# Designing a nanobody against 3-hydroxyanthranilate 3,4-dioxygenase

The target, 3-hydroxyanthranilate 3,4-dioxygenase from Penicillium: METPSTSSIPGPIALSSWLAANADSLEPPVNNKCLYSGKDFILMAVGGPNTRNDYHINETEEWFYQIKGDMLLKIVENDTFRDVIIREGETFVVPGNTPHSPRRYGDTIGLVMECTRPPQMIDRIRWYCENQEAHRGIPTIIREESFYCEDIEVQLKQVVNEWIENEDRRRCTACGHIAPPY

The starting nanobody, numbered sequentially along the chain: QVQLVESGGGLVQAGDSLRLACAASGITSNIYATGWFRQAPGKEREYIARIRIGNGKTYYADSVKGRYTISRDNAKNTAYLQMNSLKPEDTANYYCAAILAYNFGPYSFQLLYWGQGTQVTVSS

Folding the sequences together gives this model.
Amino acid sequence: METPSTSSIPGPIALSSWLAANADSLEPPVNNKCLYSGKDFILMAVGGPNTRNDYHINETEEWFYQIKGDMLLKIVENDTFRDVIIREGETFVVPGNTPHSPRRYGDTIGLVMECTRPPQMIDRIRWYCENQEAHRGIPTIIREESFYCEDIEVQLKQVVNEWIENEDRRRCTACGHIAPPY
Amino acid sequence: QVQLVESGGGLVQAGDSLRLACAASGITSNIYATGWFRQAPGKEREYIARIRIGNGKTYYADSVKGRYTISRDNAKNTAYLQMNSLKPEDTANYYCAAILAYNFGPYSFQLLYWGQGTQVTVSS
Repeated sequence: METPSTSSIPGPIALSSWLAANADSLEPPVNNKCLYSGKDFILMAVGGPNTRNDYHINETEEWFYQIKGDMLLKIVENDTFRDVIIREGETFVVPGNTPHSPRRYGDTIGLVMECTRPPQMIDRIRWYCENQEAHRGIPTIIREESFYCEDIEVQLKQVVNEWIENEDRRRCTACGHIAPPY
Repeated sequence: QVQLVESGGGLVQAGDSLRLACAASGITSNIYATGWFRQAPGKEREYIARIRIGNGKTYYADSVKGRYTISRDNAKNTAYLQMNSLKPEDTANYYCAAILAYNFGPYSFQLLYWGQGTQVTVSS
């Protein structure tokens, strides 16, 4: 039986002091820092800007809280695009398997809690066609990629670079519209 | 999305100066920095300078440090690269890039969105 002999539970974090001490990590290029990353969940402070137009599909819930400034979280709910503004001081929960796309601005700070995921769990990113008129407002997928959580950092960067650099990858097969790179 | 247009390239002689401009239009609110890169024939693209939007912090590669100066006019959304004491080995296609921050869970990385490039040729 293995027993920890030297570990103690870390004391409380004074959040405002911690944010001040870690301000550099809450700006690009790093733009986030974990307060906690353990067996059950990850709690991160996240700054801005965050430049992306993909939607994330996480099989588990995500919790959002805006400490400073507002963010826009675009989601797809019941096959319908929905814009969710999370204002300073507000919280919001995204249920598992809800496509969501965070839009974060400079000089903003939020908290995000995510479940720690087993290595074999699948995360997905997805891009939708932005020509909503051609699709009568129905979310229409241009491209989707799946990642095992253990491989996601390296594979994600490659896939996102291919999207940005390759116009053909951004073409909607249903209507011919070419999505913006970001 | 942002659109980037470089200008100011041309043919000059060794020892001359040039000033390149990178004008950004469209949505620029998500760009954290503007960078300059160059690519000589048969060589890989070299990262040479960067200026951070917001605090103006700069970076220069050793190959150009002391000779090149990057600056930015925020009102015009334009970054400039002042190139002094040019050498024939500075001959290259010069690209500006919008440097974008991408966060996904605990992961973050930089993404580059490129301009078309402008040719600089330095004759001996």

All structures and outcomes here are computed rather than measured, with each effect judged by comparing predicted interfaces.

## Round 1: Y102M

The nanobody's Y102, in CDR3, lies against the target's R52, D54, L156 and V160 and hydrogen-bonds to D54. Replacing it with methionine sharply decreases predicted affinity, and the starting design remains the incumbent. The model cannot place the variant reliably, perhaps because a flexible chain is a poor substitute for the broad, polar-tipped ring.

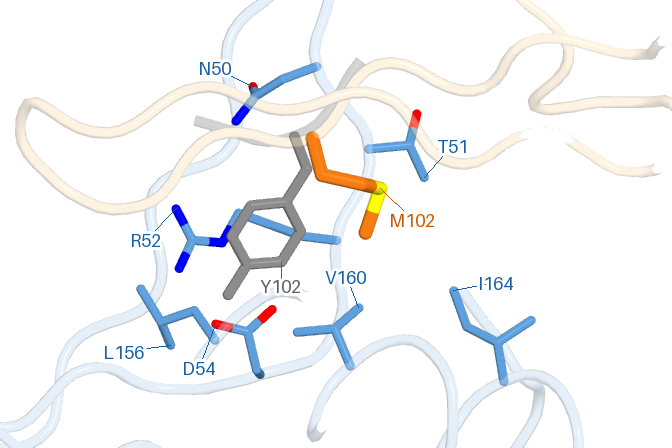
Y102M near target R52, D54, L156 and V160, with the old side chain gray, the new one orange and target residues blue. These views use one predicted model apiece and draw its polar contacts as dashes; the text counts only contacts that most of the models share.

## Round 2: I53T

I53, in CDR2, has no lasting contact with the target. The threonine variant scores above the start and becomes the incumbent. T53 makes no steady contact either, so any benefit is presumably indirect. Elsewhere, the nanobody's I31 meets target Y182, and its P106 meets target I42.

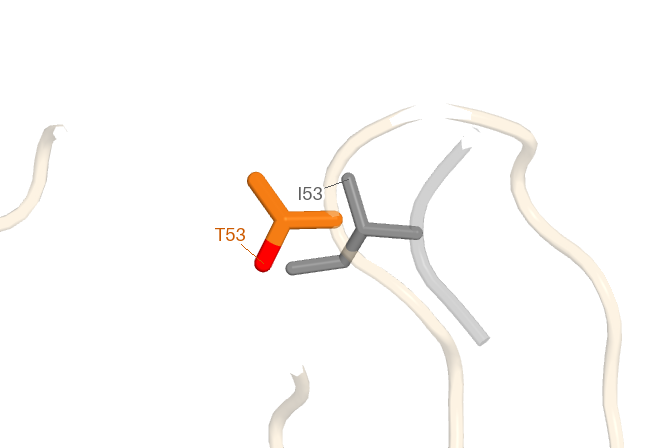
I53T, with no target residue close enough to draw.

## Round 3: N30K + Y102F

N30, in CDR1, has a backbone hydrogen bond to target T51, while Y102 still bonds to target D54. The double variant is far less likely to bind, by the model. K30 bonds to T51 and touches target Y182. F102, lacking the hydroxyl, leaves D54 and rests on target V160 and I164. Either substitution could be responsible.

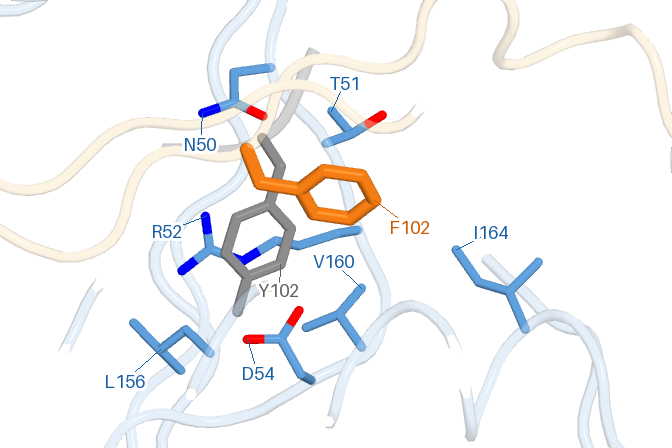
Y102F with target R52, D54, V160 and I164.

## Round 4: A101P

A101, in CDR3, touches target P28 and forms a backbone-to-backbone hydrogen bond with target T51. Proline is predicted to be harmful here and is dropped. It keeps those contacts and adds target P49, but the nanobody's N30 loses its bond to T51. That loss may outweigh the added packing.

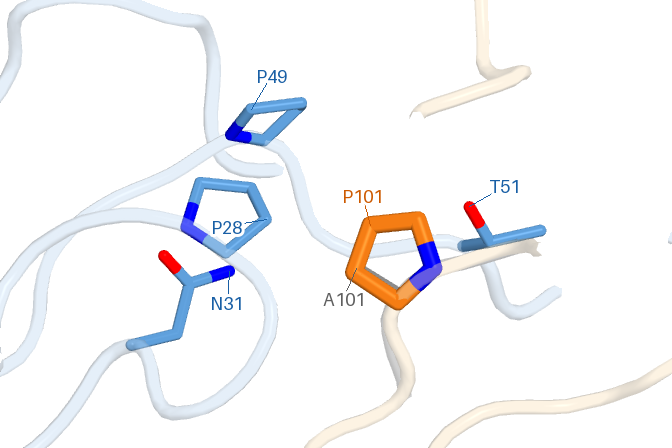
A101P with target P28, P49 and T51.

## Round 5: F104L

F104, in CDR3, nestles against the target's H56, I125 and L156. With leucine, predicted affinity increases, and the substitution is carried forward. L104 keeps H56 and L156 and trades I125 for target R52. A smaller side chain that is still hydrophobic may fit this spot more easily.

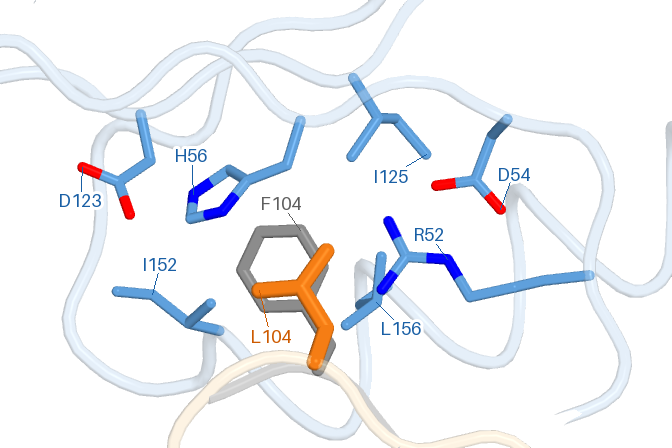
F104L with target R52, H56, I125 and L156.

## Round 6: N30I

N30 still makes its backbone bond to target T51. The isoleucine variant scores far below the incumbent. I30 gives up that bond and leans on target Y182. Asparagine tolerates backbone angles that branched isoleucine resists, so the loop may be strained.

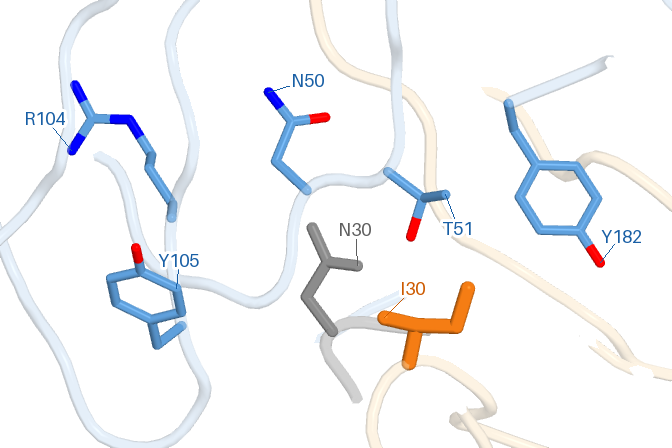
N30I with target N50, T51 and Y182.

## Round 7: I27E + Y102F

I27, in CDR1, only grazes target Y182, and Y102 spans target R52, D54, L156 and V160. Changing both is predicted to be very harmful, and no dependable binding pose emerges. Y102F has again accompanied a large drop, which makes it suspect, though neither round isolates it.

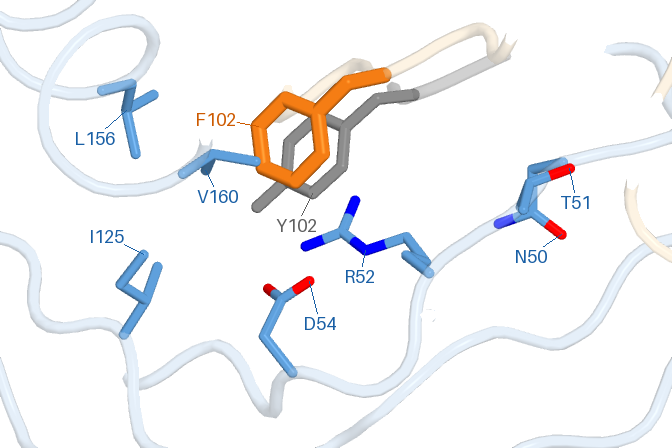
Y102F with target R52, D54, L156 and V160.

## Round 8: Y102E

This substitution puts a negative charge where Y102 bonds to target D54. Predicted affinity decreases, so the incumbent stays. The nanobody shifts, leaving E102 beside target T51 and Y182 and breaking the backbone bond between nanobody A101 and T51. Losing the ring, along with repulsion from D54, could explain the move.

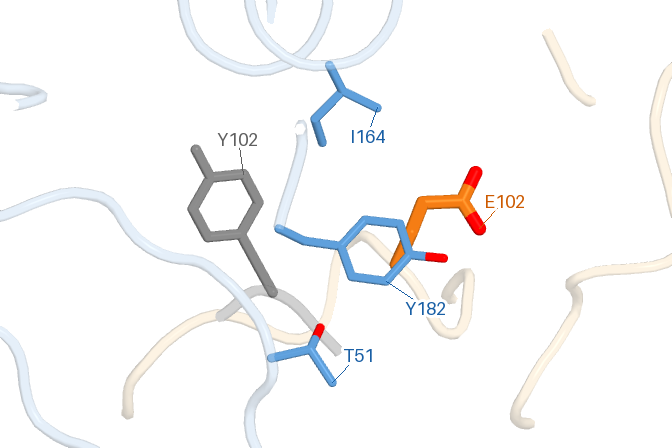
Y102E with target T51, I164 and Y182, the old binder laid onto the new pose.

## Round 9: R52N + P106F

The nanobody's R52, in CDR2, forms a salt bridge with target E27, and its P106, in CDR3, touches target M44. This pair scores below the incumbent. F106 reaches target I42 as well as M44, but N52 holds nothing steadily. The missing salt bridge is a plausible cause, although the phenylalanine may contribute.

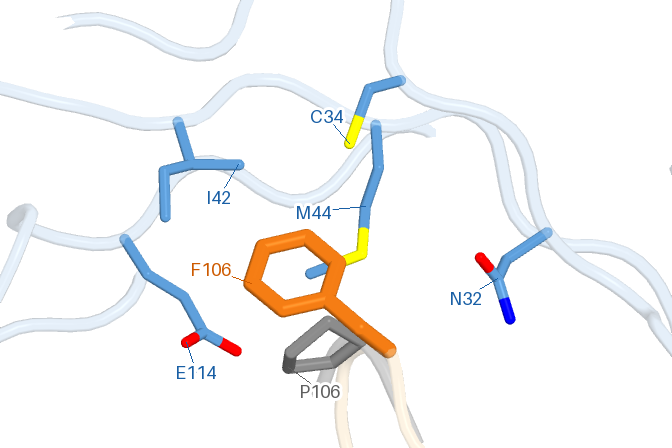
P106F with target I42, M44 and E114.

## Round 10: I31M + N103D

I31, in CDR1, rests on target Y182, while N103, in CDR3, has backbone bonds to target N50 and R52. By the model, the variant is much less likely to bind. M31 loses Y182, and D103 keeps only the bond to R52. Either loss, or the new charge, might be to blame.

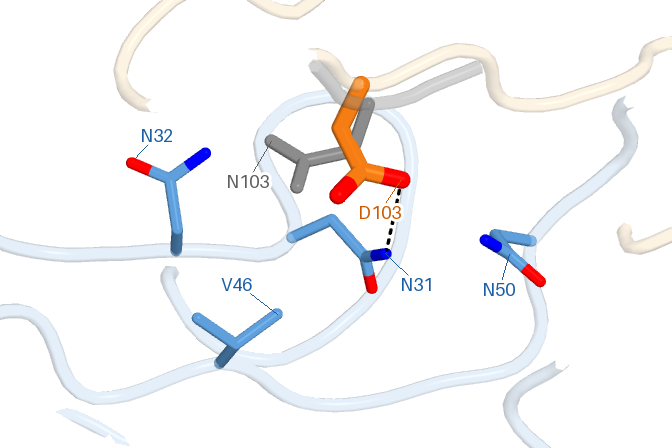
N103D with target N31, N32 and N50.

## Round 11: N30G + A101P

N30 and A101 both hydrogen-bond to target T51 through their backbones, and A101 also touches target P28 and P49. Together the substitutions are predicted to be helpful, giving a new incumbent. G30 makes no steady contact, P101 holds P49 and T51, and the nanobody's R52 gains a salt bridge to target D107.

The same proline scored lower in round 4. Flexible glycine may help accommodate it, but F104L has also arrived since then.

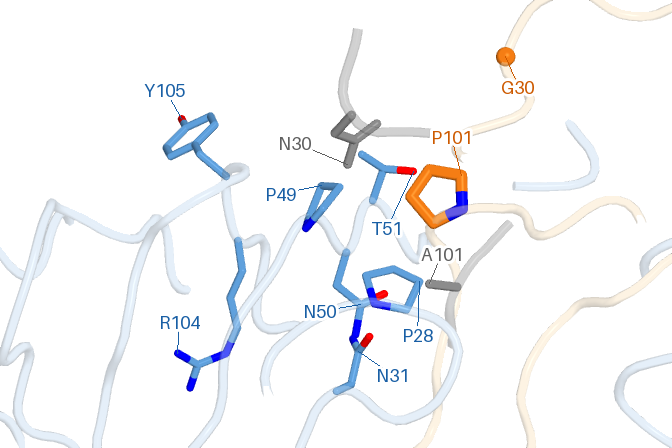
A101P and N30G with target P28, P49, N50 and T51.

## Round 12: Y59D + Y107E

In the incumbent, Y59 of CDR2 touches target D24. Y107 of CDR3 hydrogen-bonds to target H56, R117 and D123 and lies against H56, I152 and L156. Predicted affinity decreases steeply with the pair, and the model finds no convincing placement. Each substitution removes a ring and puts an acid near a target aspartate, so either could be unfavorable.

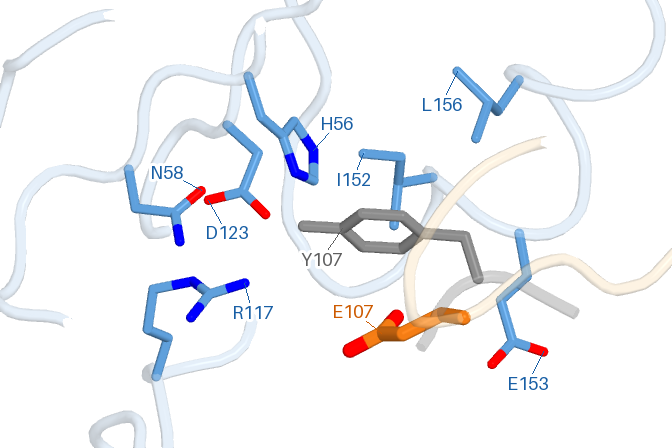
Y107E with target H56, R117, D123 and I152, the variant laid onto the earlier design's pose.

## Round 13: I99L

I99, in CDR3, sits against target P28 and P29. Although leucine is its isomer, the variant scores far below the incumbent. L99 loses both prolines, and the pose shifts, parting nanobody Y32 and R50 from target E27 and nanobody Y47 from P29. The exact branching of this side chain seems to matter.

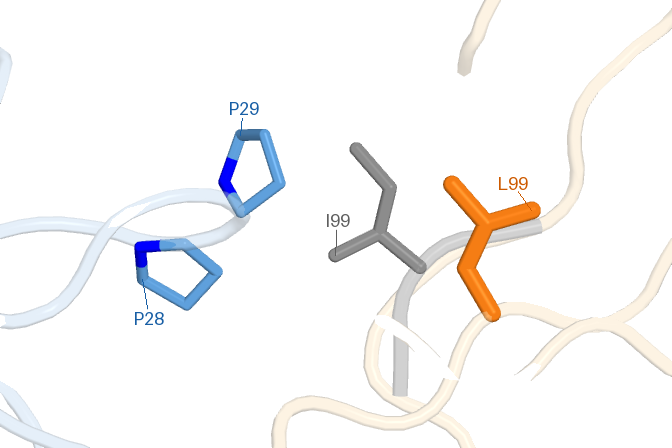
I99L with target P28 and P29.

## Round 14: P101G

P101 contacts target P49 and hydrogen-bonds through its backbone to target T51. Glycine is predicted to be strongly harmful. It keeps a backbone bond to T51 but loses P49, and it probably loosens a loop that proline held in shape.

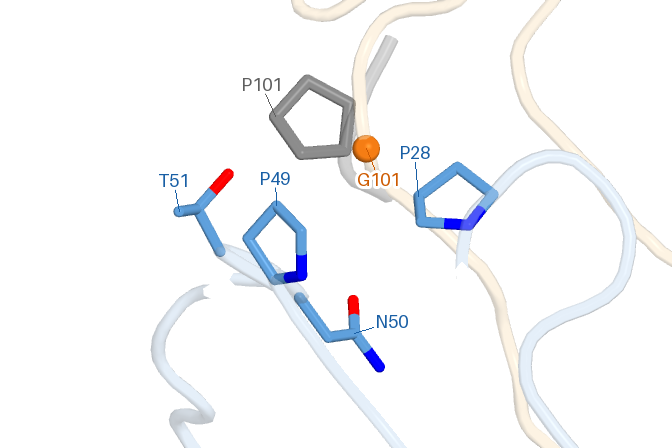
P101G with target P49, N50 and T51.

## Round 15: P101I + Q110R

P101 holds target P49 and T51, while Q110, also in CDR3, touches target P29. The model makes this variant far less likely to bind. I101 swaps P49 for target P28, and R110 only brushes target P29 and K157. The pose shifts, and nanobody Y32 and R50 again lose target E27. The blame cannot be divided between the substitutions.

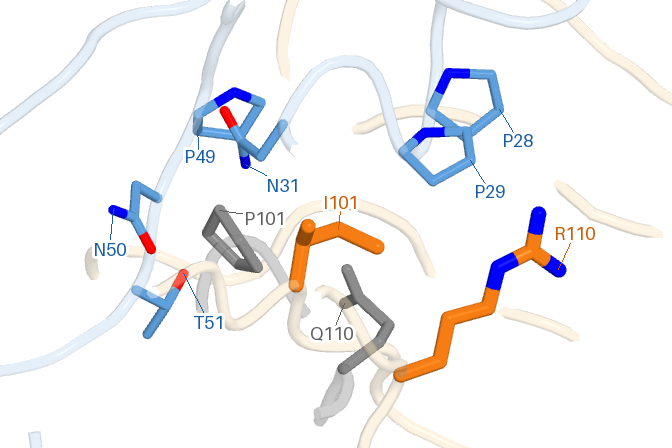
P101I and Q110R with target P28, P29, P49 and T51.

## Round 16: P101A

This restores the original alanine where P101 meets target P49 and T51, leaving G30 in place. Predicted affinity decreases greatly, so proline stays. A101 touches target P28 instead of P49, and the pose slips as in round 15. G30 alone therefore cannot account for the gain in round 11. In this background, proline's rigidity likely matters.

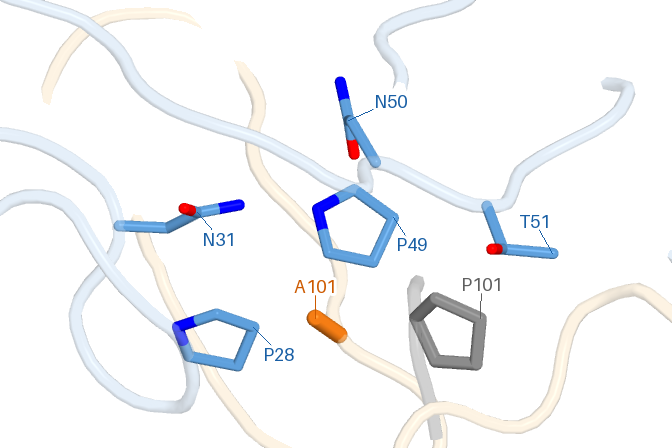
P101A with target P28, P49 and T51.

## Round 17: Y107W + S108D

Y107 bonds to target H56, R117 and D123 and touches I152 and L156, whereas its neighbor S108 scarcely reaches target E153 and K157. The pair scores above the incumbent and replaces it. W107 gives up the hydrogen bonds but spreads across target H56, D123, I125, I152 and L156. D108 sits near the like-charged E153, and nanobody Y102 loses its bond to target D54. Broader packing by tryptophan is a likely explanation, though neither substitution is tested alone.

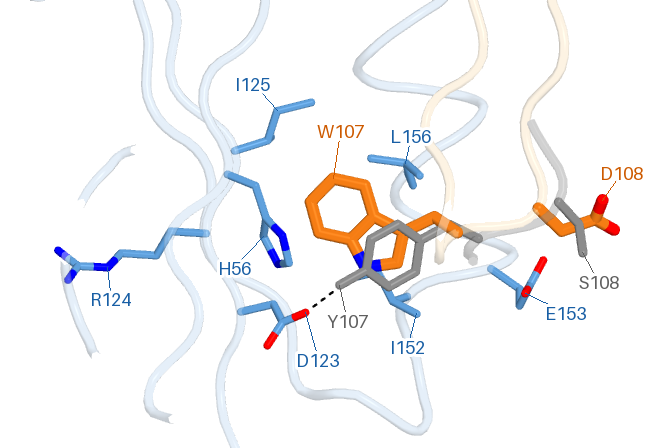
Y107W and S108D with target H56, D123, I125, I152, E153 and L156.

## Round 18: Y102N

Y102 now lies against target R52 and Y182. Asparagine is predicted to be very harmful, and the variant has no reliable pose. Since the bond to target D54 is already gone, the ring's bulk and shape probably matter in their own right.

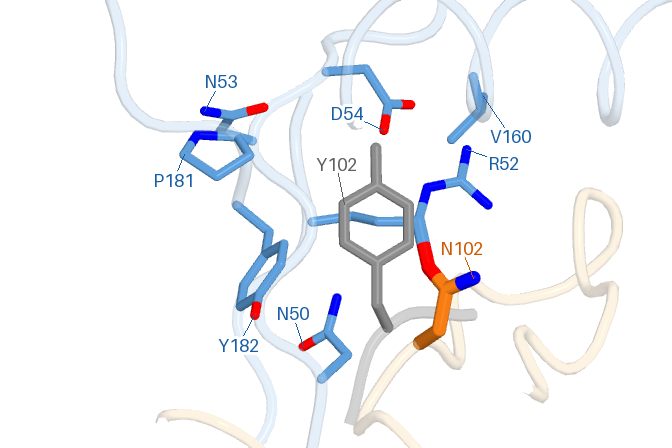
Y102N with target R52, D54 and Y182.

## What the target wants

The best design is the one from round 17, which carries N30G + I53T + A101P + F104L + Y107W + S108D. It scores far above the start, and its interface is predicted with confidence.

Its sequence: QVQLVESGGGLVQAGDSLRLACAASGITSGIYATGWFRQAPGKEREYIARIRTGNGKTYYADSVKGRYTISRDNAKNTAYLQMNSLKPEDTANYYCAAILPYNLGPWDFQLLYWGQGTQVTVSS

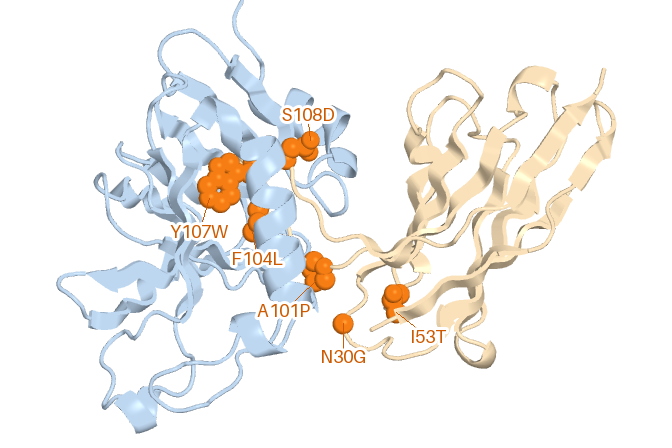
The final complex, with the target pale blue, the nanobody pale orange and side chains that differ from the start as orange spheres.

The predictions favor an interface carried mainly by CDR3, with closely fitted side chains: isoleucine at 99 against target P28 and P29, tyrosine at 102 against target R52 and Y182, and leucine at 104 against target R52, L156 and V160. They also favor a large aromatic at 107, by target H56, I125 and I152, though that evidence comes from paired substitutions. Proline at 101, beside target P49 and T51, is favored once G30 and L104 are present.

Outside CDR3, the best-scoring pose holds target E27 with the nanobody's Y32, R50 and R52, so the arginines look worth keeping. Threonine at 53 is favored without any steady contact.

The predictions argue against replacing Y102, swapping I99 even for leucine, or putting a bulky branched residue at 30. Acids also fared poorly at 27, 59, 103 and 107, although always in pairs, and D108 shows that a like charge near the target can be tolerated.